# Fitting a Minibinder to a PaaI Family Thioesterase

How can a small helical protein cover nonpolar side chains without stranding the polar groups between them? This site on a PaaI family thioesterase from Myroides posed that problem: valines, leucines and phenylalanines lay among charged residues, serines and loop backbone, all of which lose favorable interactions with water when buried.

Target sequence: MSSRVVSVEKGQVVFELKGEEFHYNLIGSLHGGIISTVLDSAIGCSLLSTLEIGESFTSLDLKVNFLRRITADTPPLTTKTKIIHKGRTTAYLECELLDAEGKLYAHAVSNCMIFR

Starting binder, 79 residues: GKFEFEFDFIAHLLEILTEALEEENENEESRKILLRLFQNAFSQFKKAAKKAKEEGFDVDKFEFVIYEFDKVLDKLINQ

All structures and changes in binding described here were predicted, not measured. Each trial made substitutions in the working design, the best binder up to that point, and was judged against it.

## 1. Ala20→Tyr

Ala20, in the binder's first helix, only grazed target Val5. For Ala20→Tyr, the predicted binding verdict was neutral, and alanine stayed. Tyrosine reached target Val5, Val6 and Val8, but the binder shifted and traded contacts elsewhere, perhaps cancelling any benefit.

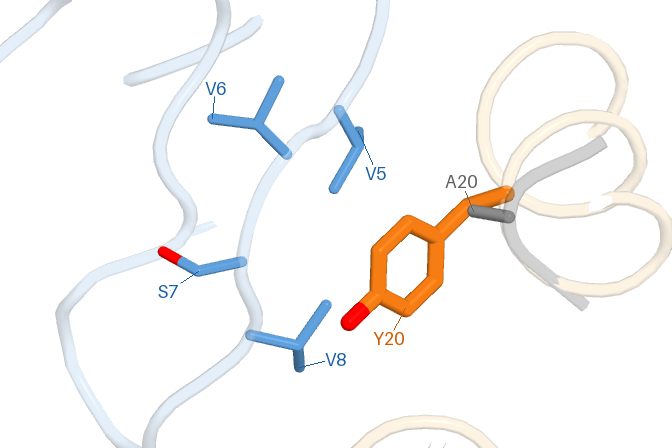
Ala20→Tyr beside target Val5, Val6 and Val8, with the old side chain gray, the new one orange and target residues blue. These views use one predicted model apiece and draw its polar contacts as dashes; only those that persist from model to model count as bonds in the text.

## 2. Gln44→Met

Gln44, in the binder's second helix, had no lasting partner on the target. The takeaway for Gln44→Met was that predicted binding improved, and it entered the working design. Methionine settled against target Leu48, Ser56 and Phe57, where a flexible nonpolar chain probably suited the surface better than an amide.

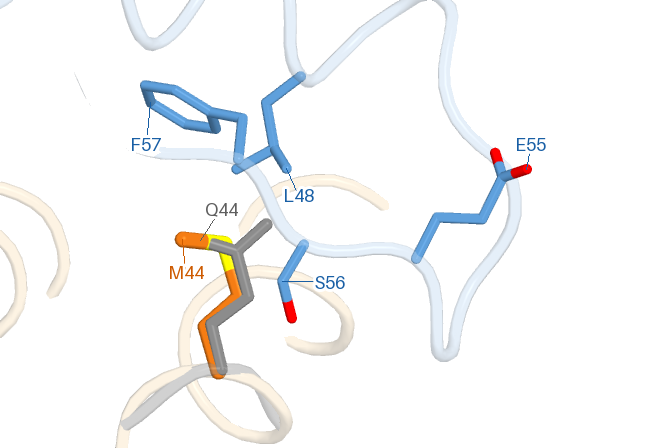
Gln44→Met near target Leu48, Ser56 and Phe57, with the old binder laid onto the new pose.

## 3. Glu24→Phe

Binder Glu24, in the first helix, made no consistent contact. On this prediction, Glu24→Phe would make binding weaker, so it was dropped. The ring met target Val5, Val6 and Val8, but binder Arg36 lost its salt bridge to target Glu52, and binder Asn40 left target Ile53. In this setting, those losses may have outweighed the gain.

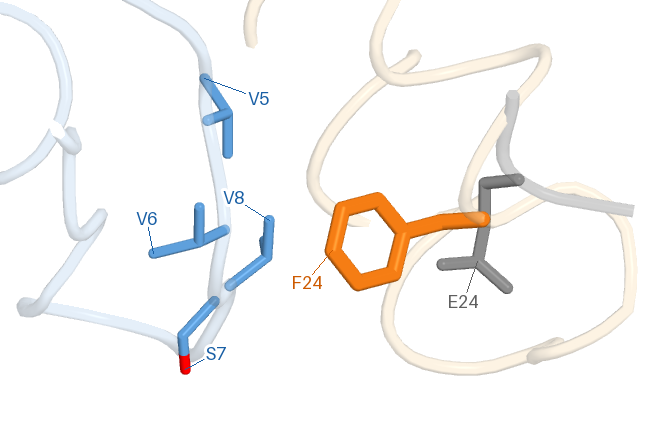
Glu24→Phe beside target Val5, Val6 and Val8.

## 4. Phe3→Ala + Ala20→Leu + Lys47→Leu

In the binder, Phe3 had no regular partner, Ala20 brushed target Val5, and second-helix Lys47 hydrogen-bonded to the backbone of target Gly54. The substitutions left the predicted hold far looser and were discarded. The binder could not be placed reliably, and no single substitution could be blamed.

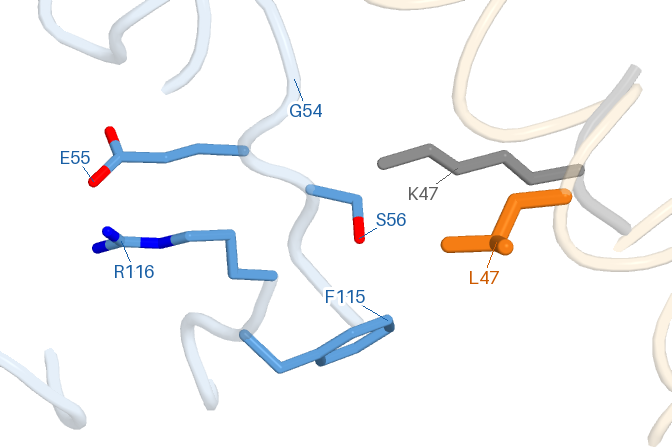
Lys47→Leu near target Gly54, Glu55 and Ser56.

## 5. Leu13→Val

Binder Leu13, in the first helix, rested against target Ser41 and Cys45. Introducing Leu13→Val brought an improvement in computed binding, and it was kept. Valine touched the same residues only lightly. The shorter chain may have eased crowding, though the contacts alone did not explain the gain.

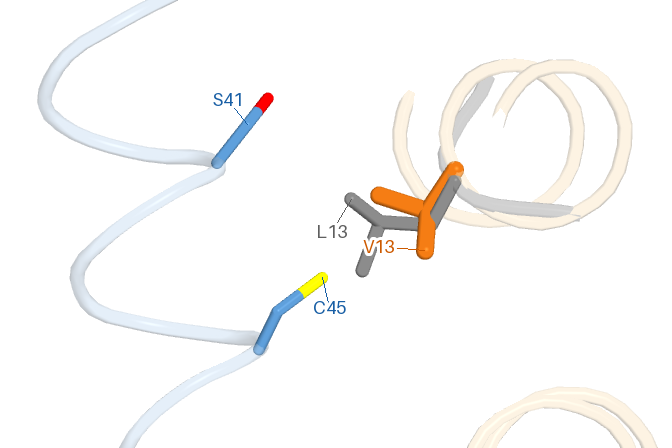
Leu13→Val beside target Ser41 and Cys45.

## 6. Leu37→Ala

Binder Leu37, in the second helix, lay against Cys45, Leu48 and Ser49 on a target helix. Leu37→Ala made predicted binding weaker and was rejected. Of those partners, alanine retained only Leu48, suggesting that a methyl group was too small for the space.

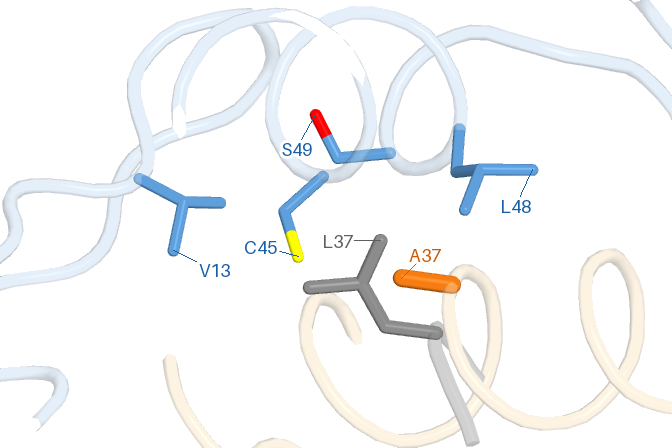
Leu37→Ala facing target Cys45, Leu48 and Ser49.

## 7. Leu37→Val + Phe64→Ala

Binder Leu37 still covered that patch, while Phe64, in the third helix, had no persistent target contact. For this pair, the computed binding verdict was favorable, and both were carried forward. Unlike alanine, valine at position 37 preserved contact with target Cys45, Leu48 and Ser49, and binder Leu17 also reached Cys45. A compact branched chain plausibly fitted well, but neither substitution was tested alone.

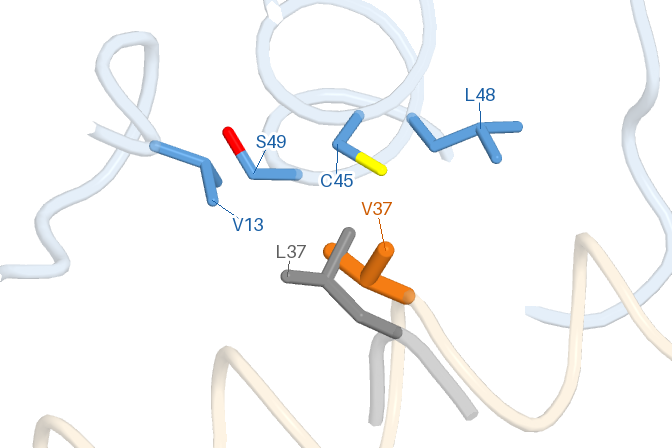
Leu37→Val facing target Cys45, Leu48 and Ser49.

## 8. Phe9→Leu + Leu17→Tyr + Lys47→Arg

On the binder's first helix, Phe9 contacted target Thr37, Asp40 and Ser41, and Leu17 met target Cys45. Binder Lys47 bonded to the backbone of target Gly54. The takeaway was that modelled binding deteriorated sharply, and the working design stood. No trustworthy arrangement of the complex emerged, leaving the cause unresolved.

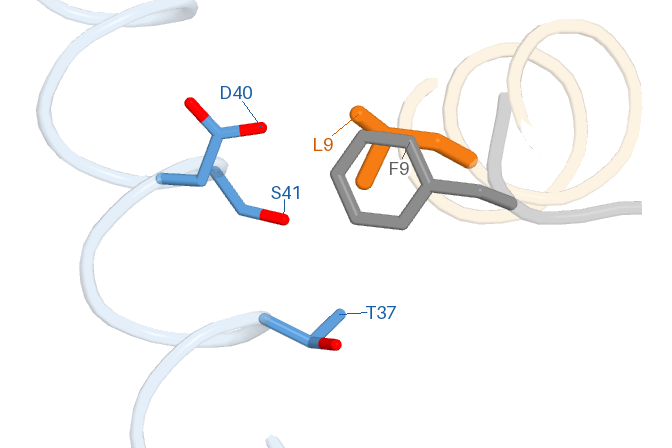
Phe9→Leu near target Thr37, Asp40 and Ser41.

## 9. Glu24→Phe + Arg36→His + Asn40→Leu

Binder Glu24 remained unengaged. On the second helix, Arg36 leaned on target Ile53, and Asn40 hydrogen-bonded to the backbone of target Glu52 and Gly54. On this prediction, the three substitutions would make binding stronger, and all were adopted.

Binder Phe24 covered target Val5, Val6 and Val8. Binder His36 met target Ser49, Glu52 and Ile53 and bonded to the backbone of Leu51, while binder Leu40 lay against target Leu48, Leu51 and Ile53. A salt bridge also formed between binder Glu23 and target Arg4. Since Glu24→Phe alone had been unfavorable, its effect may have depended on these companions or on earlier substitutions, or the companions may simply have outweighed it.

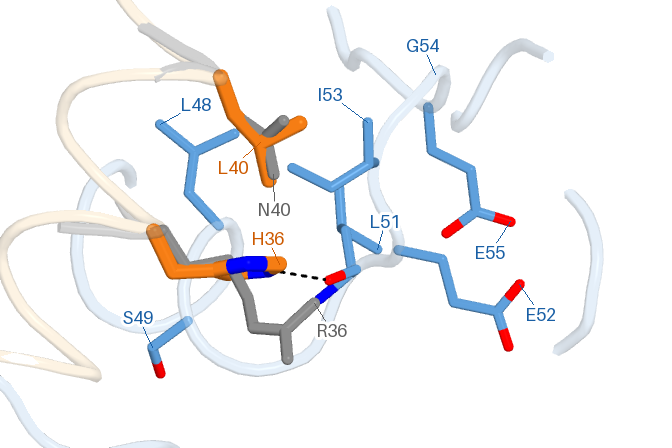
Asn40→Leu and Arg36→His beside target Leu48, Ser49, Leu51, Glu52 and Ile53.

## 10. Leu17→Met + Ile33→Gly + His36→Ile

In the binder, Leu17 skimmed target Cys45, second-helix Ile33 contacted target Val8 and Glu9, and His36 held the loop around target Leu51. The substitutions left the modelled hold much looser, and none was kept. No dependable complex was obtained. Glycine can destabilize helices and isoleucine's side chain cannot hydrogen-bond, so either might have contributed.

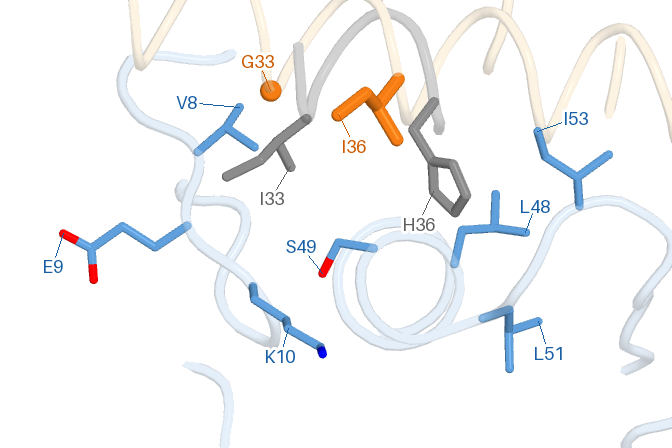
His36→Ile and Ile33→Gly near target Val8, Glu9, Ser49, Leu51 and Ile53.

## 11. Glu6→Arg

Binder Glu6, in the first helix, had no stable target partner. Introducing Glu6→Arg gave essentially no shift in predicted binding, so glutamate remained. Arginine found no partner either, which probably explained why reversing the charge mattered little.

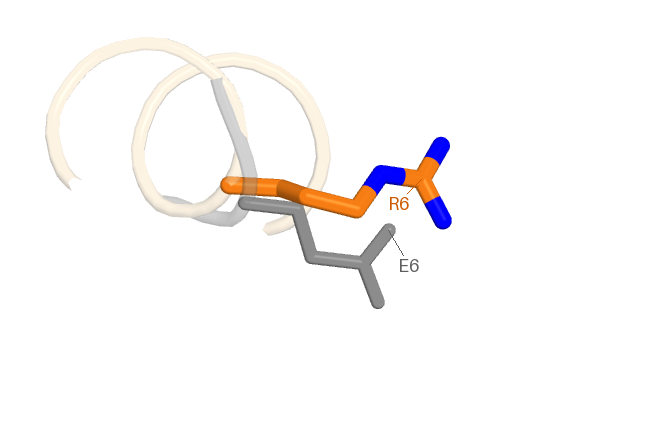
Glu6→Arg, with no target residue near enough to draw.

## 12. Phe9→Tyr

Binder Phe9 sat against target Thr37 and Asp40. Phe9→Tyr made computed binding no different to speak of and was not adopted. Tyrosine kept the contact with target Thr37 and hydrogen-bonded to Asp40 and Ser41. Those bonds may only have repaid the cost of taking polar groups out of water.

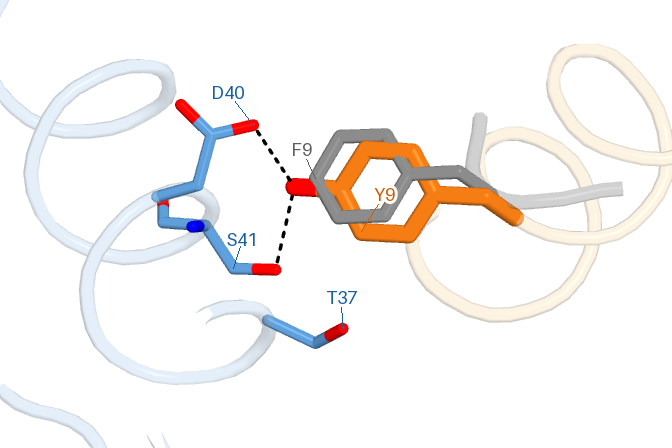
Phe9→Tyr beside target Thr37, Asp40 and Ser41.

## 13. Phe9→Leu + Ala20→Glu + Leu34→Ile

In the binder, Phe9 touched target Thr37 and Asp40, Ala20 touched target Val5, and second-helix Leu34 touched target Val8. The predicted binding verdict on this set was unfavorable, and it was set aside. Binder Ile34 kept its partner and Glu20 bonded to the backbone of target Val5, but binder Leu9 made only glancing contact. Binder Glu23 lost its salt bridge, and Phe24 left target Val5 and Val6. Either the missing ring or the disturbed strand contacts could have been responsible.

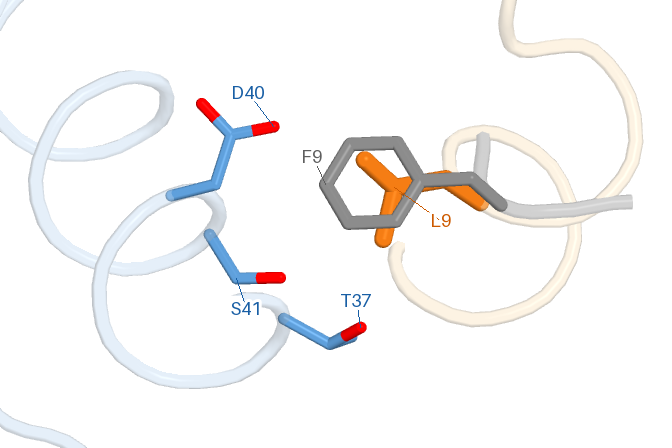
Phe9→Leu beside target Thr37, Asp40 and Ser41.

## 14. Phe45→Leu

Binder Phe45, in the second helix, made no sustained contact with the target. The takeaway for Phe45→Leu was that predicted binding improved, and it joined the working design. Leucine was equally unengaged, so the contacts offered no explanation, although altered packing within the binder was possible.

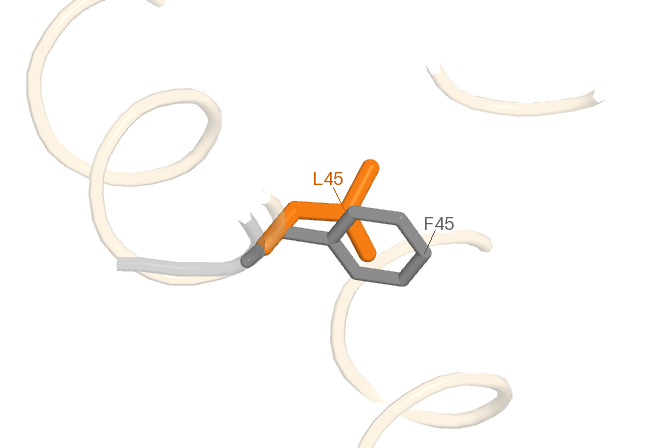
Phe45→Leu, with no target residue close enough to show.

## 15. Leu40→Trp

Binder Leu40 nestled among target Leu48, Leu51 and Ile53. On this prediction, Leu40→Trp would make binding far weaker, so leucine stayed. Tryptophan contacted target Leu48, Ser56 and Phe57, while binder His36 lost target Ser49 and its bond to the Leu51 backbone. The bulky ring probably disrupted the fit along the loop.

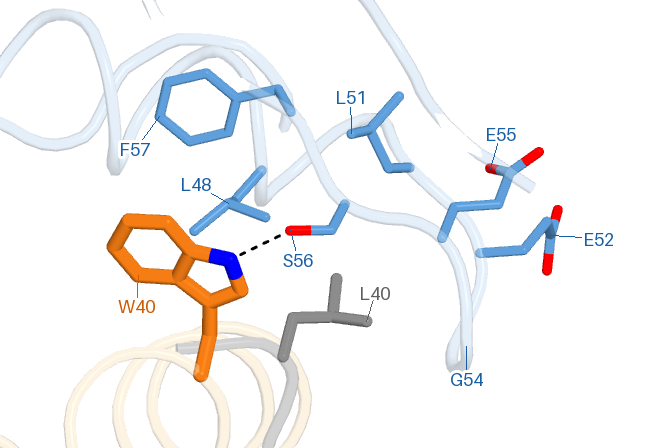
Leu40→Trp among target Leu48, Leu51, Ser56 and Phe57.

## 16. Phe9→Tyr

With Leu45 now in the binder, its Phe9 contacted target Thr37, Asp40 and Ser41. Phe9→Tyr left the predicted hold about as it was, and phenylalanine remained. Hydrogen bonds to target Asp40 and Ser41 formed again, while binder Leu17 left target Cys45. As before, the new bonds appeared to bring no net benefit.

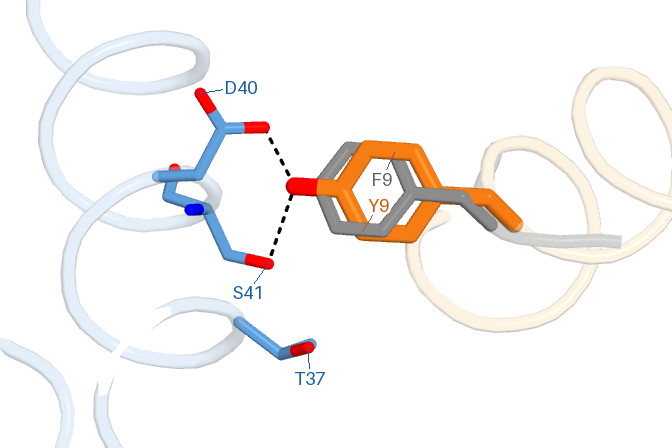
Phe9→Tyr near target Thr37, Asp40 and Ser41.

## 17. Leu17→Tyr + Glu23→Lys

On the binder's first helix, Leu17 touched target Cys45 and Glu23 paired with target Arg4. Together, the substitutions made computed binding much weaker and were rejected. Tyrosine still met target Cys45, while lysine bonded to the backbone of target Val5 and the salt bridge disappeared. Binder Met44 also lost target Leu48. Charge repulsion and crowding by the larger ring were both plausible, but could not be separated.

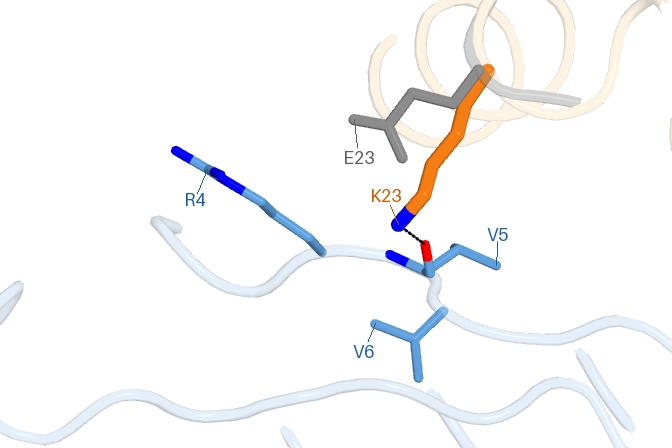
Glu23→Lys beside target Arg4, Val5 and Val6.

## What the target wants from a binder

The best design was the one from trial 14, predicted to bind far better than the start. It carried Leu13→Val + Glu24→Phe + Arg36→His + Leu37→Val + Asn40→Leu + Gln44→Met + Phe45→Leu + Phe64→Ala.

Final sequence: GKFEFEFDFIAHVLEILTEALEEFNENEESRKILLHVFQLAFSMLKKAAKKAKEEGFDVDKFEAVIYEFDKVLDKLINQ

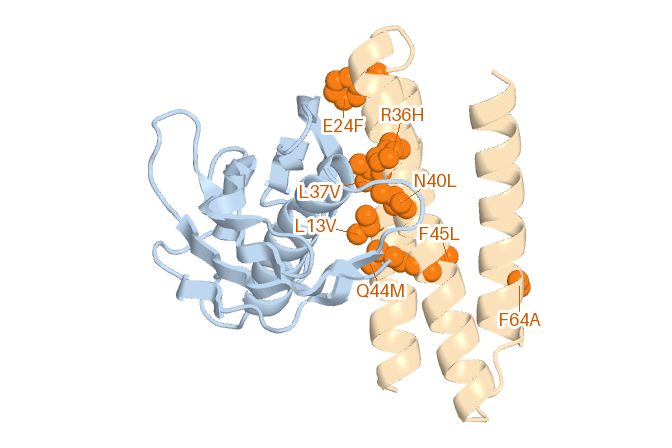
The final complex, with the target pale blue, the binder pale orange and side chains that differ from the start as orange spheres.

The predictions favored moderately sized nonpolar side chains around target Leu48, supplied by binder Val37, Leu40 and Met44. Along the target helix bearing Ser41 and Cys45, they favored valine over leucine at binder position 13 and accepted either phenylalanine or tyrosine at 9. The target's valine-rich strand was covered by binder Ala20, Phe24, Ile33 and Leu34, although Phe24 was part of a gain only in combination. Polar links completed the modelled interface: binder Glu23 to target Arg4, binder His36 to the backbone of target Leu51, and binder Lys47 to target Ser56.

The predictions argued against alanine at binder position 37 and tryptophan at 40. Combinations that removed the ring at 9, placed tyrosine at 17 or glycine at 33, or replaced those polar links also fared poorly, though individual blame remained uncertain. Overall, they favored side chains sized to their space, and extra contacts or hydrogen bonds did not by themselves ensure a gain.